Editing a minibinder against murein peptide amidase A

The target is murein peptide amidase A from Actinomycetota.

Target sequence, possibly a single domain of the protein: MVNAGAAAIAALLLTLPASAHARRVVLGHSVEGRPVDAVELGDPHSSNKLLVVGCIHGNECAGLAIVGALERLPMPAGLDLWVIENLNPDGHAAGTRQNAHGVDLNRNFPWVWRPLGGIYDSGPRPLSEPESRIAYHLILRVRPRISIWFHQHERLVDESGGDIAVERRFSALVGLPLRRLLREPGSAVGWENHRFPGTTAFVVELPAGSLPSAAAVRYARAVLALARKSAG

Starting minibinder, 76 residues: DDDDDDELTPAELRELERLIRRLERAAARGNREAAELAEVLRDIRDAVRQGRGDGLRDEFLVFRDYIRKLIARGKV

Predicted complex (target, then binder):
Amino acid sequence: MVNAGAAAIAALLLTLPASAHARRVVLGHSVEGRPVDAVELGDPHSSNKLLVVGCIHGNECAGLAIVGALERLPMPAGLDLWVIENLNPDGHAAGTRQNAHGVDLNRNFPWVWRPLGGIYDSGPRPLSEPESRIAYHLILRVRPRISIWFHQHERLVDESGGDIAVERRFSALVGLPLRRLLREPGSAVGWENHRFPGTTAFVVELPAGSLPSAAAVRYARAVLALARKSAG
Amino acid sequence: DDDDDDELTPAELRELERLIRRLERAAARGNREAAELAEVLRDIRDAVRQGRGDGLRDEFLVFRDYIRKLIARGKV
């Protein structure tokens, strides 16, 4: 009596793909009560975790087109990709850099934080803003090895203090020059890189204006290419 | 030369625990800012307890100094 059928069934079960995963989560709410959403894409059990933040300054939200493209692209195997779609929905709705309290969220993080005013108002303390706390808590929980924060309009990849090889590779993939911007107190990438020395969090400054659909797809594919572990 | 001055000292960890309890009491009385600060300090404490305390000292000290001011002014 031959068990050829059992062997075929076992081989089929061994070749089944890992479950695709796409999960939308409301992480919290902005000052004015707008939801701040994330989408987790790919394999939630993978240790290869990445983060993309589409918008932190409300007048610099071209990265939302990249977020949209990422949500439509197939994920490579072995990636757990977290996407914070829009960290500053109130600022986006109002066309302002700051959130609804007039705080620059990229001055509100707890690394070399100090009081600042004007359009760079850093808030009354680090993490005073609900939007900053949302990103802070997600990063503490997820521990992404690479985090990409989209800004505009300088057209560059910033040497943000993490692994320059990662930043240089992204620069090459997207065709933007690698530059080093002035370090600002209370920045998100400054905090993330300081808090987690093995992490690479970096800023990408997109061109001015809206991002055409083809360019958004090109940036999204570059994120996924960067996410692949080249040596393993 | 990885500088390890980023870890909380034992005295600072004891203060962290005291501040959490103080903030939690204020939060129970309806103080929203105390609730927010307690959540941040609990996250710091949990990271220390998990052996992930590197890089947290300066972060804690900024919050500690702010919370001490709140306490001195009777706000928590």

All structures and effects here come from a predictive model of the interface, and none is confirmed by experiment.

What does E33D+E36S do in the binder's second helix? It makes a far poorer predicted binder than the start. Originally, both glutamates form salt bridges with target R125, and E36 also pairs with and rests against target R133. With one acid shortened and the other removed, the model cannot place the binder reliably. Weaker charge pairing is a plausible cause, though this variant cannot separate the edits.

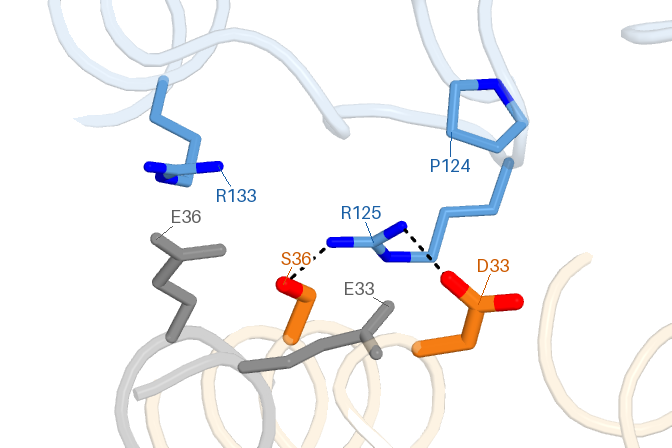
E33D+E36S near target P124, R125 and R133, with old side chains in gray, new ones in orange and target residues in blue. In every panel, a dashed line is a polar contact in that particular model; only those that persist from model to model count as bonds in the text.

How about E33H alone? This variant is also far less likely to bind, by the model, and has no dependable docked position. Histidine is mostly neutral, so it probably cannot replace the salt bridge from E33 to target R125.

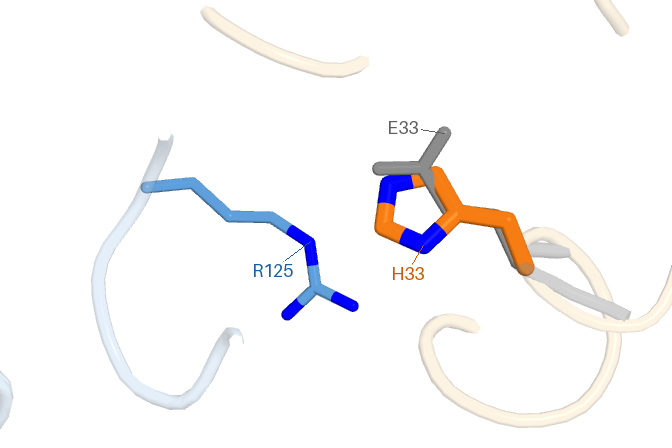
E33H beside target R125, with the variant laid onto the starting design's pose.

What happens with R52E, in the loop between the second and third helices? Predicted affinity increases. The old arginine puts a positive charge close to target R143, whereas glutamate forms a salt bridge with it, apparently turning repulsion into attraction. This variant becomes the current lead.

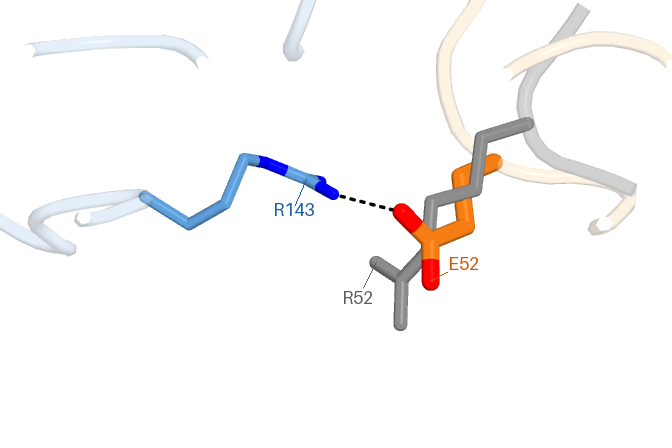
R52E beside target R143.

Back on the second helix, how does E36L fare? Predicted affinity is lower than for the current lead. Leucine still lies against target R133 but loses the salt bridges to target R125 and R133, which suggests that nonpolar contact cannot stand in for the charge.

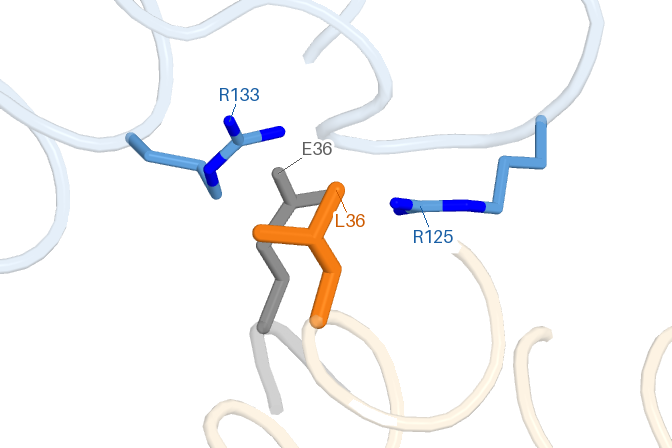
E36L with target R125 and R133.

What about E39S, one turn along that helix? It is a poorer predicted binder. E39 rests against target H137, while the short serine only grazes it. Glutamate seems useful here for its reach, since its carbon chain offers a contact surface even without a salt bridge.

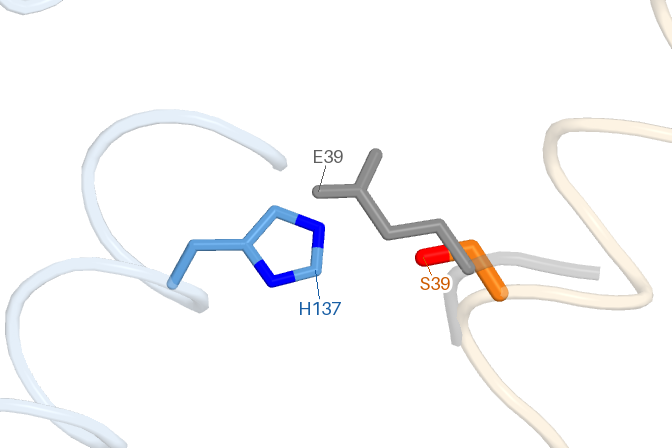
E39S beside target H137.

What comes of D43E+V62R, on the second and third helices respectively? Predicted affinity drops sharply. In the current lead, D43 hydrogen bonds to target H137 and touches target L140, while V62 sits against target P126. The variant's placement is too uncertain to read new contacts. A longer acid could misalign the hydrogen bond, and arginine could be a poor match for the nonpolar proline, but neither effect is isolated.

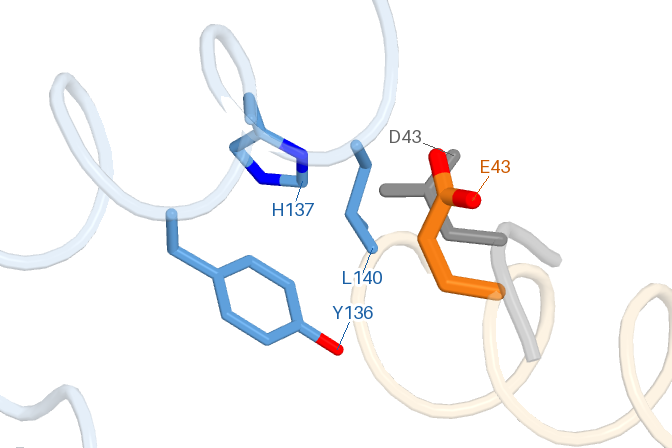
D43E with target Y136, H137 and L140.

How does the second helix respond to E36Y? The variant is far less likely to bind, by the model, which finds no convincing arrangement for the complex. Like leucine, tyrosine lacks the charge that pairs E36 with target R125 and R133. Its bulky ring may account for the larger penalty.

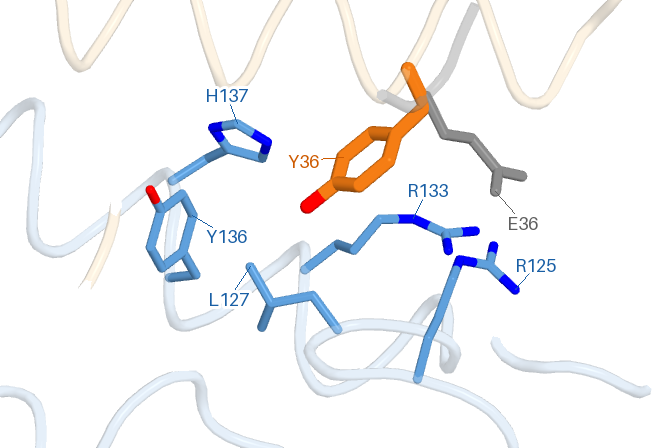
E36Y with target R125, L127, R133, Y136 and H137.

What is the effect of D54E, in the binder's loop? Predicted affinity is about the same, and the edit is not kept. Aspartate lies against target P197, while glutamate makes no consistent contact with the target. The aspartate's contact therefore appears to contribute little.

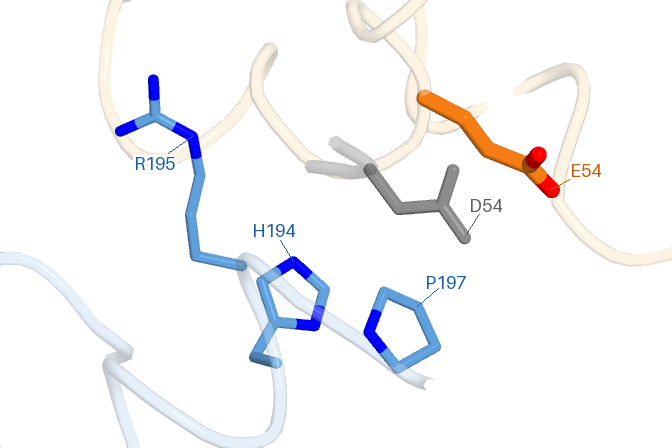
D54E near target H194, R195 and P197.

What does L37K+Y66W do across the second and third helices? It gives a much poorer predicted binder. L37 and Y66 both lean on target R125 in the current lead, but the variant cannot be docked with any certainty. Lysine may repel that arginine, or the larger tryptophan may crowd it, and both could contribute.

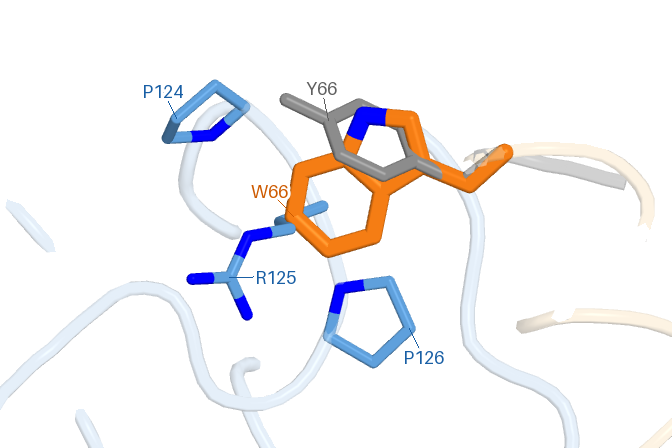
Y66W near target P124, R125 and P126, with the variant laid onto the current lead's pose.

How does E59L play out on the third helix? It is predicted to destabilize the complex. E59 lies against target P110 and Y136, hydrogen bonds to target Y136 and W191, and forms a salt bridge with target R195. Leucine retains only the P110 contact, and binder F63 loses its own contact with that proline. The likely cost is the polar network, which a hydrocarbon side chain cannot join.

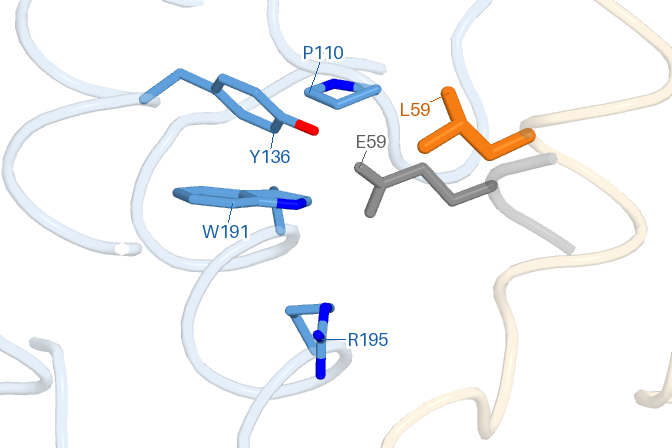
E59L with target P110, Y136, W191 and R195.

What follows from A47D+D54K, in the second helix and the loop after it? Predicted affinity is higher. A47 only brushes target R195, whereas D47 forms salt bridges with target R143 and R195. K54 keeps the contact with target P197 and adds a hydrogen bond from its backbone to that of target R195, a bond that does not use lysine's charge. Either edit could supply the gain, and both join R52E in the current lead.

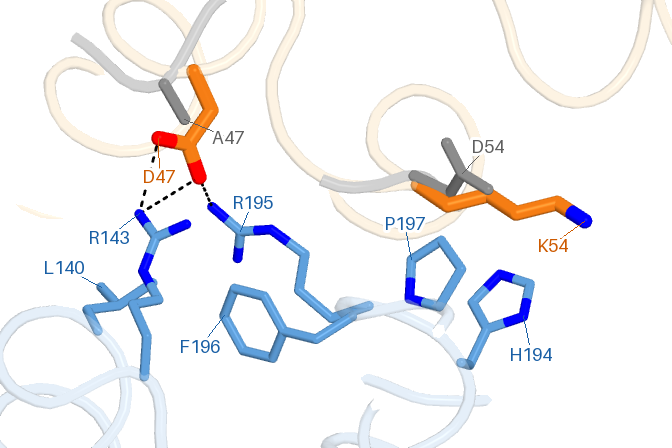
A47D+D54K with target L140, R143, H194, R195, F196 and P197.

And V62L, on the third helix? It is a better predicted binder. Valine meets only target P126, while leucine also reaches target P110 and W113. Covering more of these nonpolar rings seems to outweigh a lost contact between binder D58 and target W111. The current lead now includes V62L.

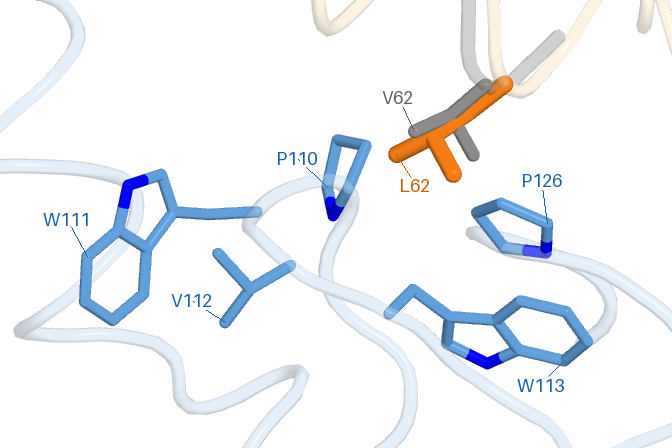
V62L with target P110, W111, V112, W113 and P126.

What does L62T do at the same position? Predicted affinity decreases, so leucine stays. Threonine keeps the contact with target P126 but gives up target P110 and W113. It is shaped like valine and is more polar, which supports the idea that this patch rewards nonpolar reach.

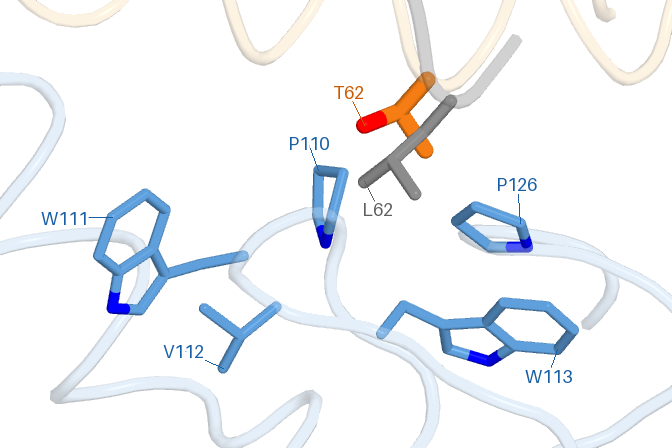
L62T with target P110, W111, V112, W113 and P126.

What if E52R restores the loop's original arginine? Predicted affinity is essentially unchanged, and the current lead keeps E52. The salt bridge to target R143 gives way to direct contact between like-charged side chains, and binder K54 loses its backbone hydrogen bond to target R195. These contacts do not explain the tie. One possibility is that binder D47, which now also pairs with R143, makes the charge at position 52 matter less than before.

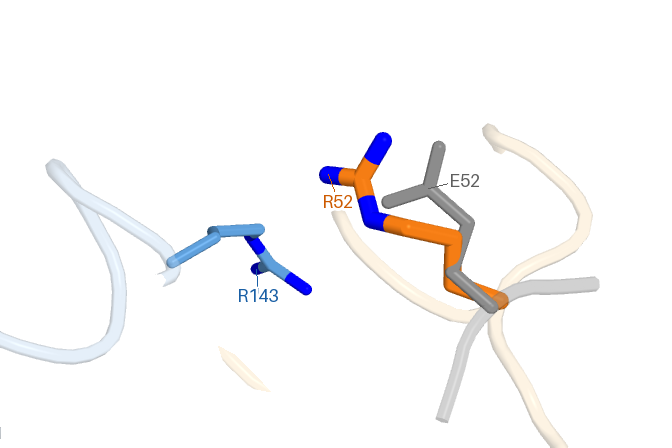
E52R beside target R143.

How does V40M+G53D fare, in the second helix and the loop? It is predicted to destabilize the complex greatly. V40 lightly contacts target L127, Y136 and H137, while methionine settles against L127. G53 skims target R195, but aspartate there finds no lasting partner. Elsewhere, binder D58 gains a hydrogen bond to target H194, while binder E39 loses its contact with target H137 and binder K54 its backbone bond to target R195. Added bulk or the loss of glycine's flexibility may shift the interface, though the edits cannot be judged separately.

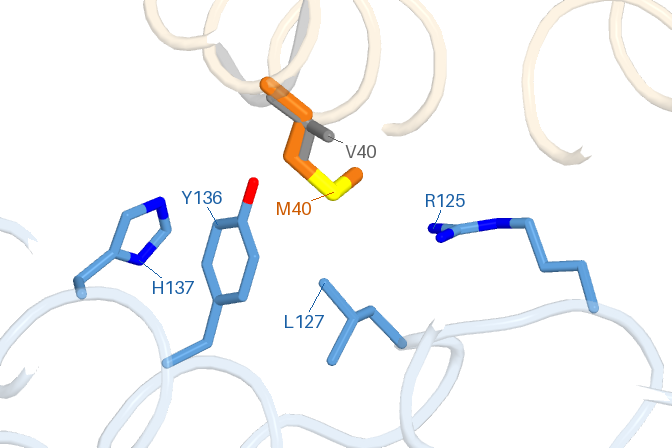
V40M with target R125, L127, Y136 and H137.

The best design overall carries A47D+R52E+D54K+V62L. It is a far better predicted binder than the start, and the model is confident in its interface.

Final sequence: DDDDDDELTPAELRELERLIRRLERAAARGNREAAELAEVLRDIRDDVRQGEGKGLRDEFLLFRDYIRKLIARGKV

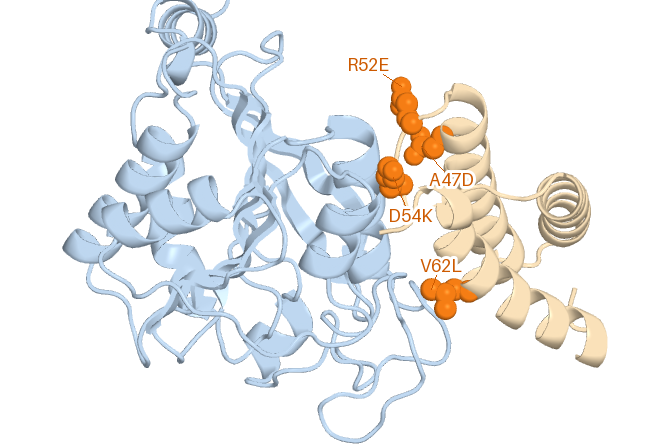
The whole final complex, with the target in pale blue, the binder in pale orange and side chains that differ from the start as orange spheres.

Against this target, the predictions favor acidic side chains facing its arginines. On the binder, that means E33 and E36 for target R125, E36 for target R133, and E59 for target R195 and the hydrogen bonds to target Y136 and W191. Binder D47 pairs with target R143 and R195, although its benefit is seen only together with K54. An acid at binder position 52 helps before those edits and appears optional after them.

The predictions also favor side chains of suitable reach, with leucine at binder position 62 for target P110, W113 and P126, and glutamate at 39 for target H137. Binder L37 and Y66 against target R125, D43 at target H137, and V40 and G53 are sensible to retain, though the evidence comes only from paired edits. Binder L56 and F63 add nonpolar contacts that remain untested. By the model, the things to avoid are neutral replacements at binder positions 33, 36 and 59, and short polar side chains at 39 and 62.